Biochemist: How does this starting design, a 69-residue minibinder, sit on its target, the type IV secretion protein Rhs from Enterobacterales?

Target sequence: MNLSGGFNPYSYVHDPVNWIDPFGLTGCPGNKGKPPHPYQGVRDASEYLQSMGVGRSQRKQIIDSFELSGMSVHKAGDSLYGARFHDFGKRARPEGQYVFETFTPQTNRSGLALPPDWNGMTGIQQFQIKPGTTIIKGKAAPQYDFGPQYTGGAEQIFVLEPWKYGSLMK

Starting design: MKKPDLEFLKEMKVKLPEEKIKEIVERLKEKFGDSPDFRIELESDGNELKIYFNAELLDPILEILKEVQ

Folding the sequences together gives this model.
């Protein structure tokens, strides 16, 4: 096939020419043991949320809050702690569905992709995640619609409806 | 000194550049010392810190983390 860049330009962006065979892995020998799709975590998260009765619109909203590559679904072990910034008395309540496990250089407004209107970040609360709780882990997606500074990339954990299932213990 | 039972302490992980970890450790030791309700562990690479603490200490620890960042 002549792929001189005419009919699928997204595969042949000039600078990513060094990436010209991102699909070459699909042609690897042997169909058994082929590497997981880079978005397998998206499928796993969607299936989990659907099994819990979460509607399609809300599943999309939750999944889109993560960078789609590198998402994964886990069960919490015996010593998993998460913290969250909150804005008491407003939308970002102390108990909520998003926490972070580790303070890193990205654990800030920019990396967590938190516009001030969503979360004033005036306080912080820690929880232990109840052992056995299903969690979705990944990196916060960018929120560029609110500004270029909301780059995402901080690690975050999503916990479904902790007020319903008692999944966050203070 | 009583050695606290870790099942009663909260745990926090911090991963930052080594220079910031050193500053955090210095401030934590200055403020809490060797209290039996407070312990820290540096991981082998020097960039990762685990903090074990009585729940009463959460807010002052978080203020130190905010100030160093």
């Amino acid at each position: 096939m002549n792929l001189s860049g005419g009919f699928n330009p997204y595969s042949y962006v000039h600078d990513p020419v060094n990436w010209i065979d991102p699909f070459g892995l699909t042609g690897c020998p042997g169909n058994k043991g082929k590497p997981p799709h880079p978005y397998q975590g998206v499928r796993d998260a969607s299936e989990y949320l659907q099994s819990m009765g979460v509607g399609r619109s809300q599943r999309k909203q939750i999944i889109d809050s993560f960078e789609l590559s590198g998402m994964s679904v886990h069960k919490a072990g015996d010593s998993l702690y998460g913290a969250r910034f909150h804005d008491f008395g407003k939308r970002a309540r102390p108990e909520g569905q998003y926490v972070f496990e580790t303070f890193t250089p990205q654990t800030n407004r920019s990396g967590l992709a938190l516009p001030p209107d969503w979360n004033g970040m005036t306080g912080i609360q820690q929880f232990q995640i109840k052992p056995g709780t299903t969690i979705i882990k990944g990196k916060a997606a960018p929120q560029y619609d609110f500004g270029p500074q909301y780059t995402g990339g901080a690690e975050q954990i999503f916990v479904l409806e902790p007020w319903k299932y008692g999944s966050l213990m203070k | 000194m009583k050695k606290p039972d870790l099942e009663f302490l909260k745990e926090m992980k911090v991963k930052l550049p080594e220079e910031k970890i050193k500053e955090i450790v210095e401030r934590l030791k200055e403020k809490f010392g060797d209290s039996p309700d407070f312990r820290i562990e540096l991981e082998s690479d020097g960039n990762e810190l685990k903090i074990y603490f009585n729940a009463e200490l959460l807010d002052p620890i978080l203020e130190i983390l905010k100030e160093v960042q």

Structural biologist: It has no position on the target that the prediction can settle on. All the structures and outcomes here are computed rather than measured, so real binding may differ. Each step makes one substitution in the best design so far and is judged against that design.

Biochemist: The first step is L16M, in a binder loop, where the leucine has no reliable contacts to describe. What happens?

Structural biologist: Computed binding goes up sharply, and M16 is carried forward. The binder now has a defined position, with M16 against target F103, T104 and P105. The longer, more flexible methionine probably fits this loop better than branched leucine.

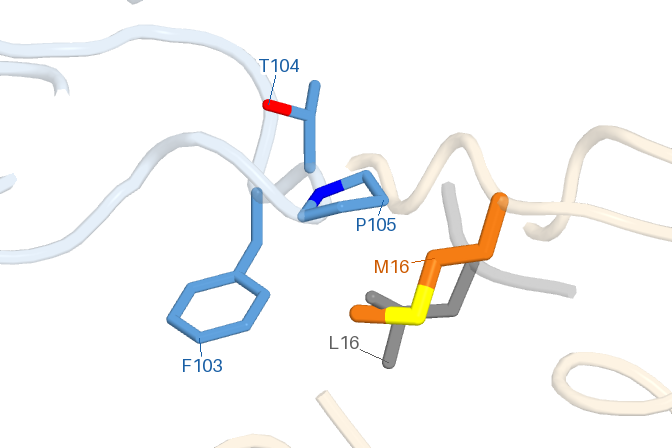
L16M, with the old side chain in gray, the new one in orange, and target F103, T104 and P105 in blue. Here and below, any dashes link polar atoms that lie close in one sampled model; a bond that most other predictions lack is treated as absent in the text.

Biochemist: What about Q69S, at the binder's C-terminus?

Structural biologist: Q69 lies against target F103 and P105 and hydrogen-bonds to the backbone of T104 and T107. The variant is expected to be a weaker binder, so glutamine stays. Serine only grazes F103 and P105, and seems too short to reach those backbone partners.

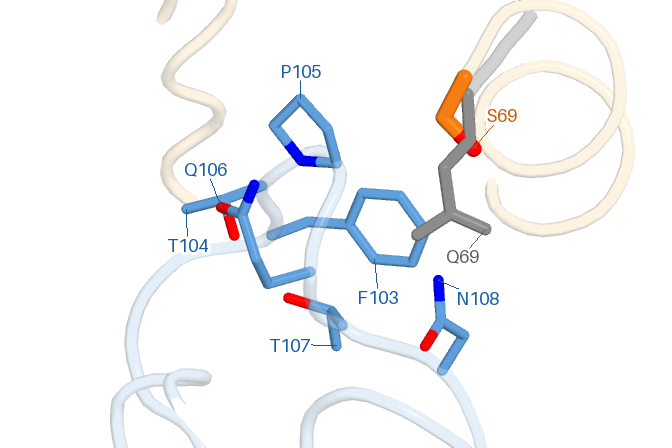
Q69S beside target residues F103 through N108.

Biochemist: And V14R, in the binder's first strand?

Structural biologist: V14 lightly touches target T102 and F103. Arginine is strongly disfavored by the calculation and is dropped. The binder can no longer be placed reliably, perhaps because a long, charged side chain is hard to accommodate near that aromatic ring.

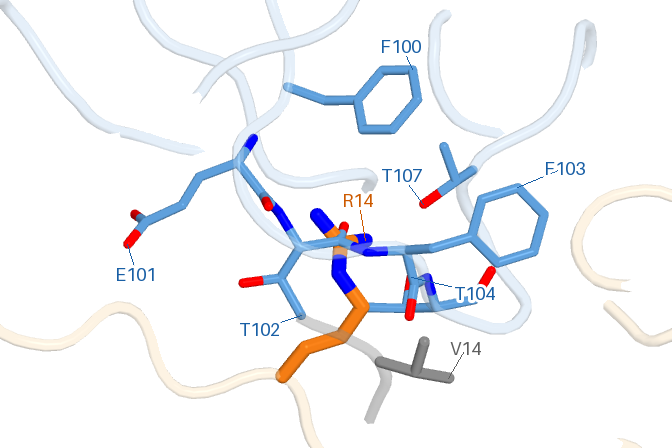
V14R laid onto the earlier design's pose, near target E101, T102, F103 and T104.

Biochemist: What does L58A do in the binder's second helix?

Structural biologist: L58 rests on target I124. Computed binding is essentially unchanged, and leucine is retained. Alanine makes no steady contact and binder Q69 stops packing against target P105, but binder M12 now meets target A83 and F103, and binder V14 meets F103. These gains may offset the losses.

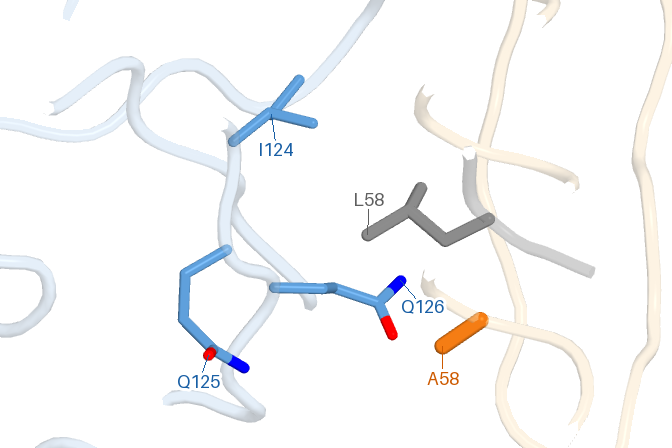
L58A with target I124, Q125 and Q126.

Biochemist: How does K15M fare, in the first strand?

Structural biologist: The backbone of K15 hydrogen-bonds to that of target F103. With methionine, computed binding goes down, so it is not adopted. The backbone bond survives, which suggests that lysine's charge or polarity contributes something of its own.

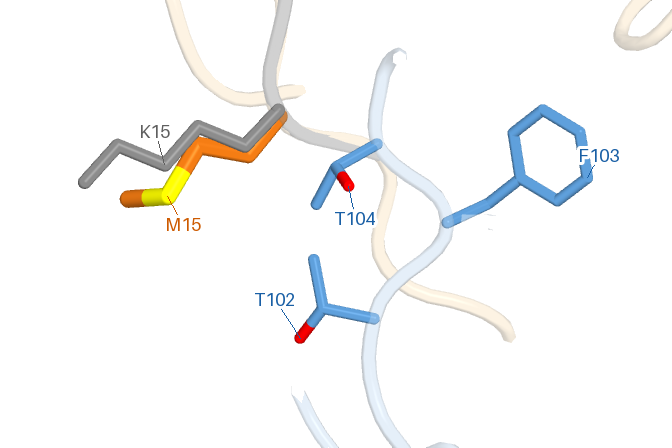
K15M with target T102, F103 and T104.

Biochemist: What of K3N, in the loop near the binder's N-terminus?

Structural biologist: K3 has no lasting contact with the target. The variant is expected to be a much weaker binder and is set aside. Asparagine has no lasting contact either, while binder L58 loses target I124. The local contacts don't explain so large an effect.

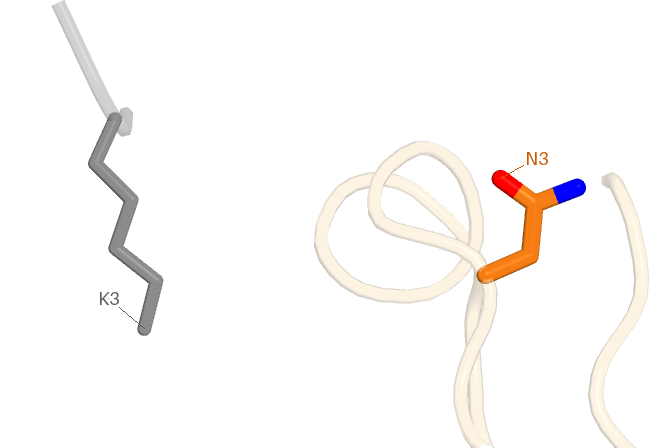
K3N, with the old binder laid onto the new pose and no target residue close enough to draw.

Biochemist: Suppose the substitution is K15R?

Structural biologist: Again, lysine starts with its backbone bond to target F103. Arginine is favored by the calculation and joins the best design so far. It keeps that bond, packs against target T102 and forms a salt bridge with target E155. Its longer reach and broad guanidinium group probably make that pairing possible, whereas methionine has no charge to offer.

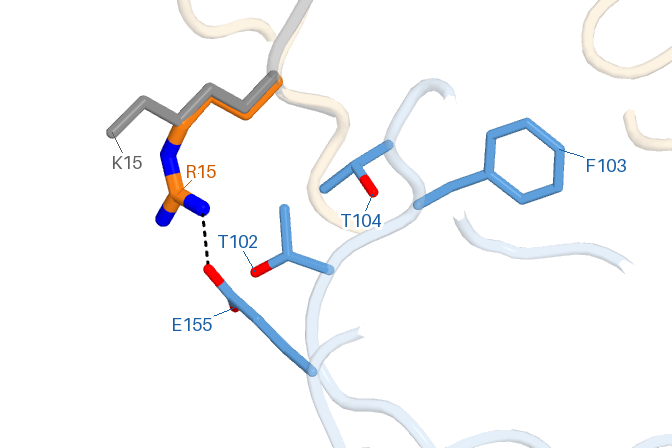
K15R with target T102, F103, T104 and E155.

Biochemist: What happens with L65K, in the second helix?

Structural biologist: L65 sits against target F103. Computed binding goes down steeply, so leucine remains. The prediction finds no dependable arrangement for the complex, plausibly because burying a charge at this hydrophobic contact is costly.

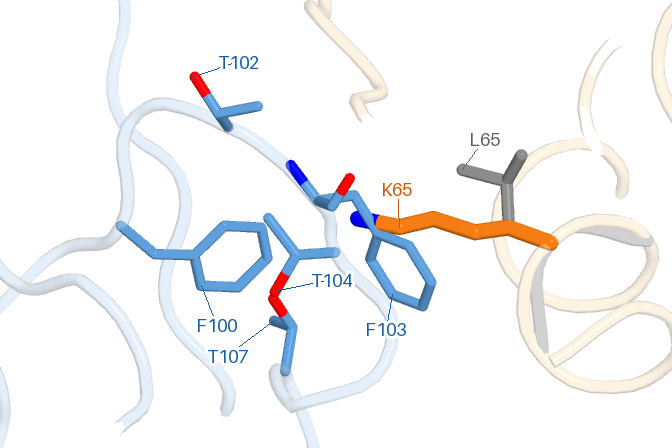
L65K laid onto the earlier design's pose, near target T102, F103 and T104.

Biochemist: And L65W, replacing that same leucine against target F103?

Structural biologist: This is expected to be a weaker binder, and it is not kept. Tryptophan still contacts F103, and binder K10, M12 and M16 gain packing on target Y81, F103 and T104, respectively. However, binder M16, L58 and L62 lose target F103, I124 and F85, respectively. The bulky ring may shift its neighbors out of place.

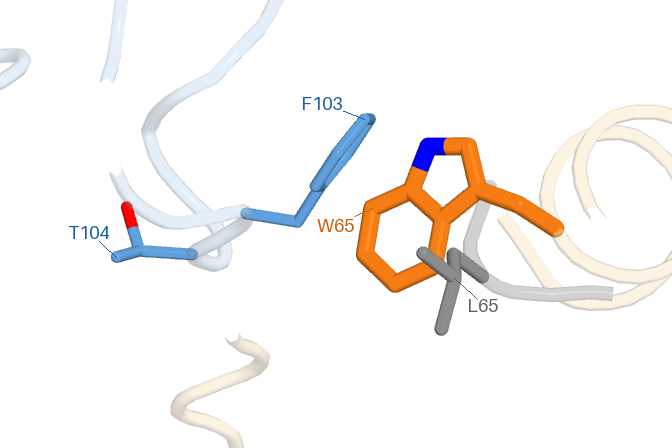
L65W with target F103 and T104.

Biochemist: What does K10R do in the first strand?

Structural biologist: K10 only brushes target Q126 and K170. The calculation strongly disfavors arginine, so lysine stays. R10 lies against target Y81, but binder L58 and L62 come away from target I124 and F85. The new strand contact may come at the expense of the helix's fit.

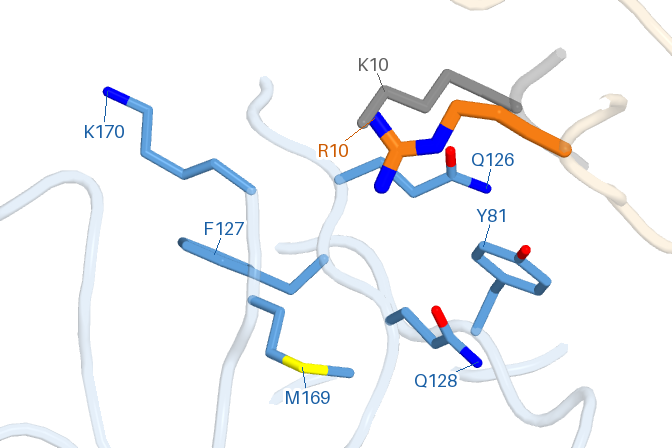
K10R with target Y81, Q126, Q128 and K170.

Biochemist: How about E11P, one residue along?

Structural biologist: E11 packs against target Y81, and its backbone hydrogen-bonds to target Q126. Computed binding goes up, and P11 is carried forward. Proline preserves both contacts, and binder K10 now also rests on Y81, though binder Q69 loses a hydrogen bond to the backbone of target P105. Proline's nonpolar ring may suit the tyrosine while holding the binder's backbone in a useful shape.

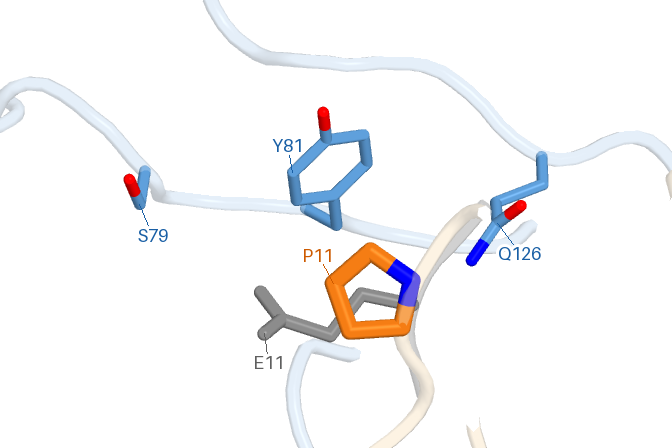
E11P with target S79, Y81 and Q126.

Biochemist: What comes of F53H, in the binder's third strand?

Structural biologist: F53 makes glancing contact with target Q126. The calculation has no clear preference, and phenylalanine is retained. Histidine touches Q126 just as lightly, so neither ring appears to add much to the interface.

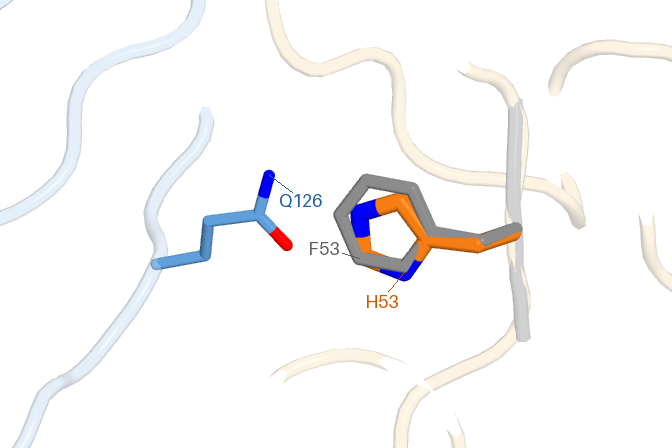
F53H beside target Q126.

Biochemist: Back at the C-terminus, what about Q69I?

Structural biologist: Q69 now lies against target F103, P105 and N108, with hydrogen bonds to the backbone of T104 and T107. The variant is expected to be a far weaker binder and is discarded. Isoleucine holds no steady contact. Binder M12 gains target F103, but binder M16 loses it, and binder L62 loses target F85. Taken with serine, this suggests that the position needs both length and a hydrogen-bonding tip.

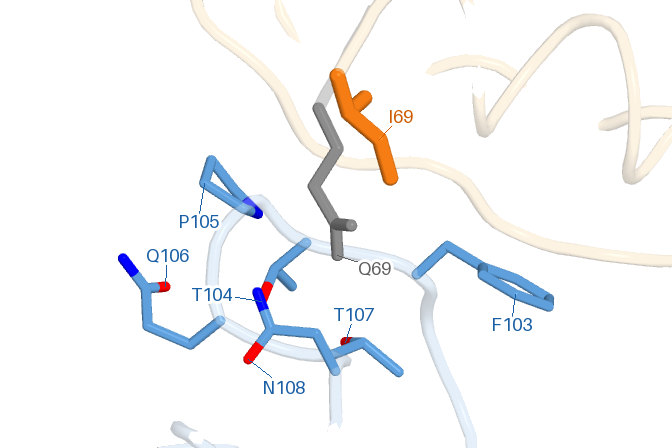
Q69I beside target residues F103 through N108.

Biochemist: And M12N, in the first strand?

Structural biologist: M12 just skims target A83 and Q126. Computed binding goes down greatly, so methionine is kept. With asparagine, the binder's placement becomes uncertain. Such light contacts hardly explain that, though methionine may support hydrophobic packing around the strand.

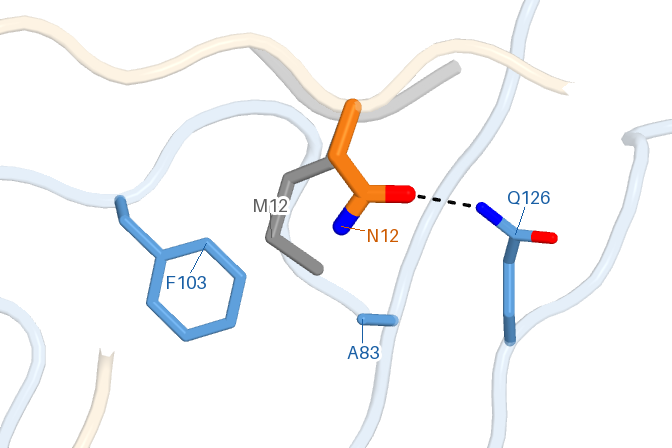
M12N with target A83, F103 and Q126.

Biochemist: How does L62F fare in the second helix?

Structural biologist: L62 nestles among target F85, F103 and I124. Computed binding stays about level, and the design keeps leucine. Phenylalanine contacts the same residues, so this hydrophobic patch seems to accept a larger side chain without rewarding it.

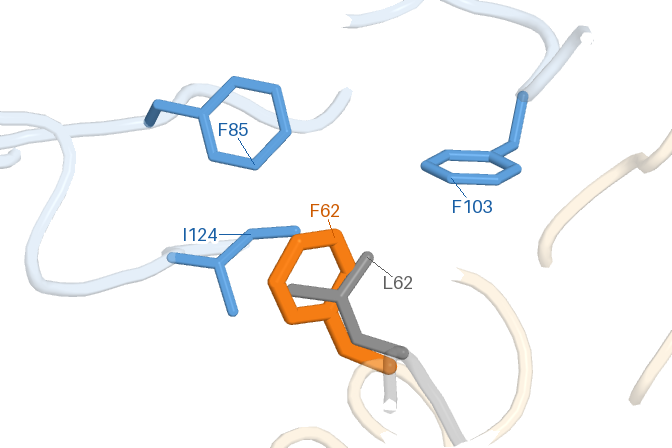
L62F with target F85, F103 and I124.

Biochemist: What about L58V, where the leucine rests on target I124?

Structural biologist: Valine is disfavored by the calculation and left out. It still meets I124, and binder F53 gains packing on target Q126. The contacts don't explain the result, especially since alanine is tolerated. One possibility is that beta-branched valine suits the helix less well than leucine or alanine.

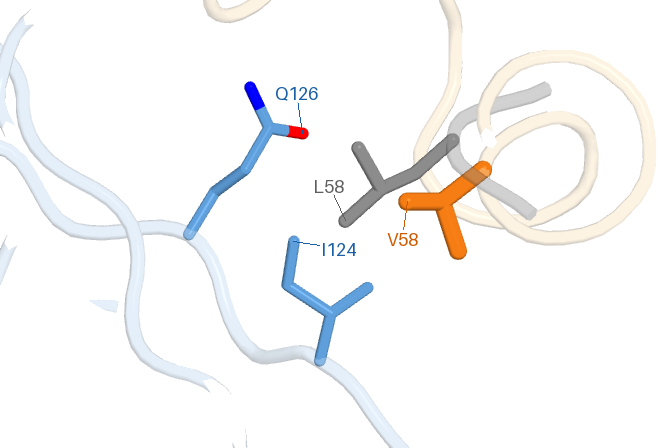
L58V with target I124 and Q126.

Biochemist: What does M16H do in the loop after the first strand?

Structural biologist: M16 lies across target F103, T104 and P105. A much weaker binder is expected, so methionine stays. Histidine retains T104 and P105 but loses F103, and binder R15 loses its salt bridge to target E155. A rigid, more polar ring probably cannot follow this surface as methionine does.

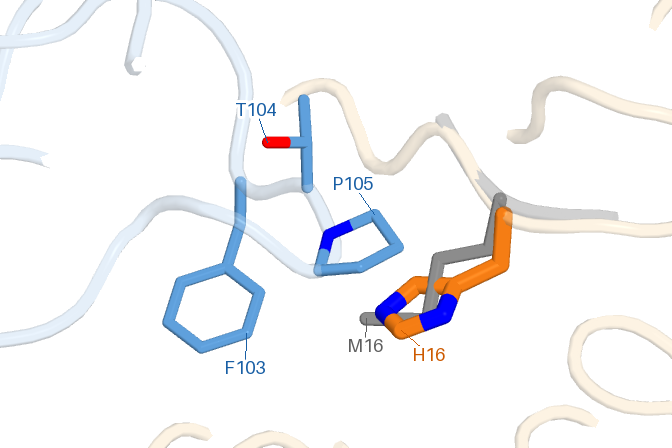
M16H with target F103, T104 and P105.

Biochemist: And K10E, now that this first-strand lysine rests on target Y81?

Structural biologist: It is heavily disfavored by the calculation, and lysine remains. No reliable binding position emerges. Glutamate's shorter chain and negative charge may suit the tyrosine ring poorly, but arginine also fares badly here, so positive charge alone seems insufficient.

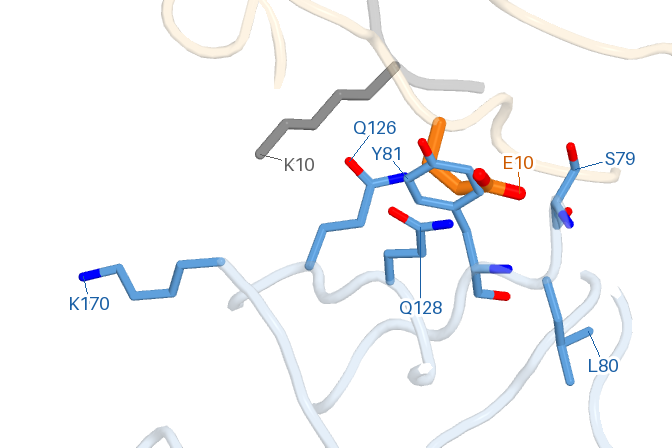
K10E laid onto the earlier design's pose, near target Y81, Q126 and K170.

Biochemist: What happens with L65Q, at the helix leucine that contacts target F103?

Structural biologist: Computed binding goes down a long way, and the substitution is rejected. As with lysine, the complex has no well-defined arrangement. Even an uncharged polar group seems ill suited to this spot, while hydrophobic tryptophan costs less.

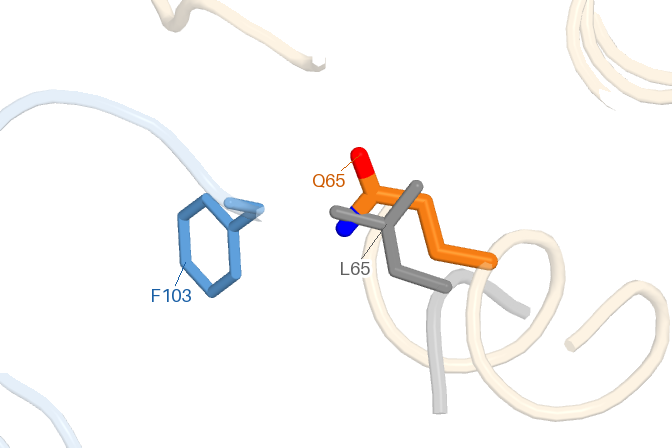
L65Q beside target F103.

Biochemist: Which design comes out best overall?

Structural biologist: The one carrying L16M/K15R/E11P. It has a confidently predicted interface and is expected to be a far stronger binder than the starting design.

Final design: MKKPDLEFLKPMKVRMPEEKIKEIVERLKEKFGDSPDFRIELESDGNELKIYFNAELLDPILEILKEVQ

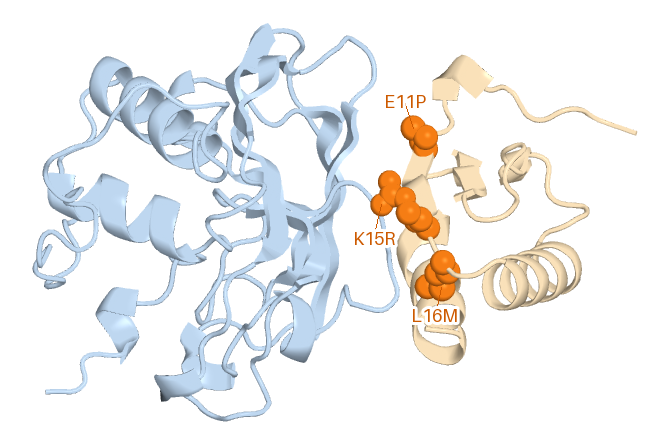
The whole final complex, with the target in pale blue, the binder in pale orange and the side chains of L16M/K15R/E11P as orange spheres.

Biochemist: So what does this target want from a binder?

Structural biologist: The predictions favor surrounding target F103 with a strand, a helix and nearby loop residues. On the binder's strand, K13 and R15 both make backbone hydrogen bonds with F103, while their positive side chains form salt bridges with target E101 and E155, respectively. Lysine at binder position 10 and proline at 11 suit target Y81. Along the target loop, the favored binder residues are a flexible, hydrophobic methionine at 16 and a glutamine at 69 that can reach the backbone of target T104 and T107.

On the binder's helix, the predictions favor leucine at 65 against target F103, and accept leucine or phenylalanine at 62 against target F85, F103 and I124. Binder position 58 tolerates alanine in place of leucine, but does less well with valine.

The calculations argue against polar or very bulky residues at binder position 65, short or nonpolar ones at 69, histidine at 16, methionine at 15, and arginine or glutamate at 10. They also favor keeping binder K3, M12 and V14, a reminder that a residue with little or no target contact is not necessarily free to change.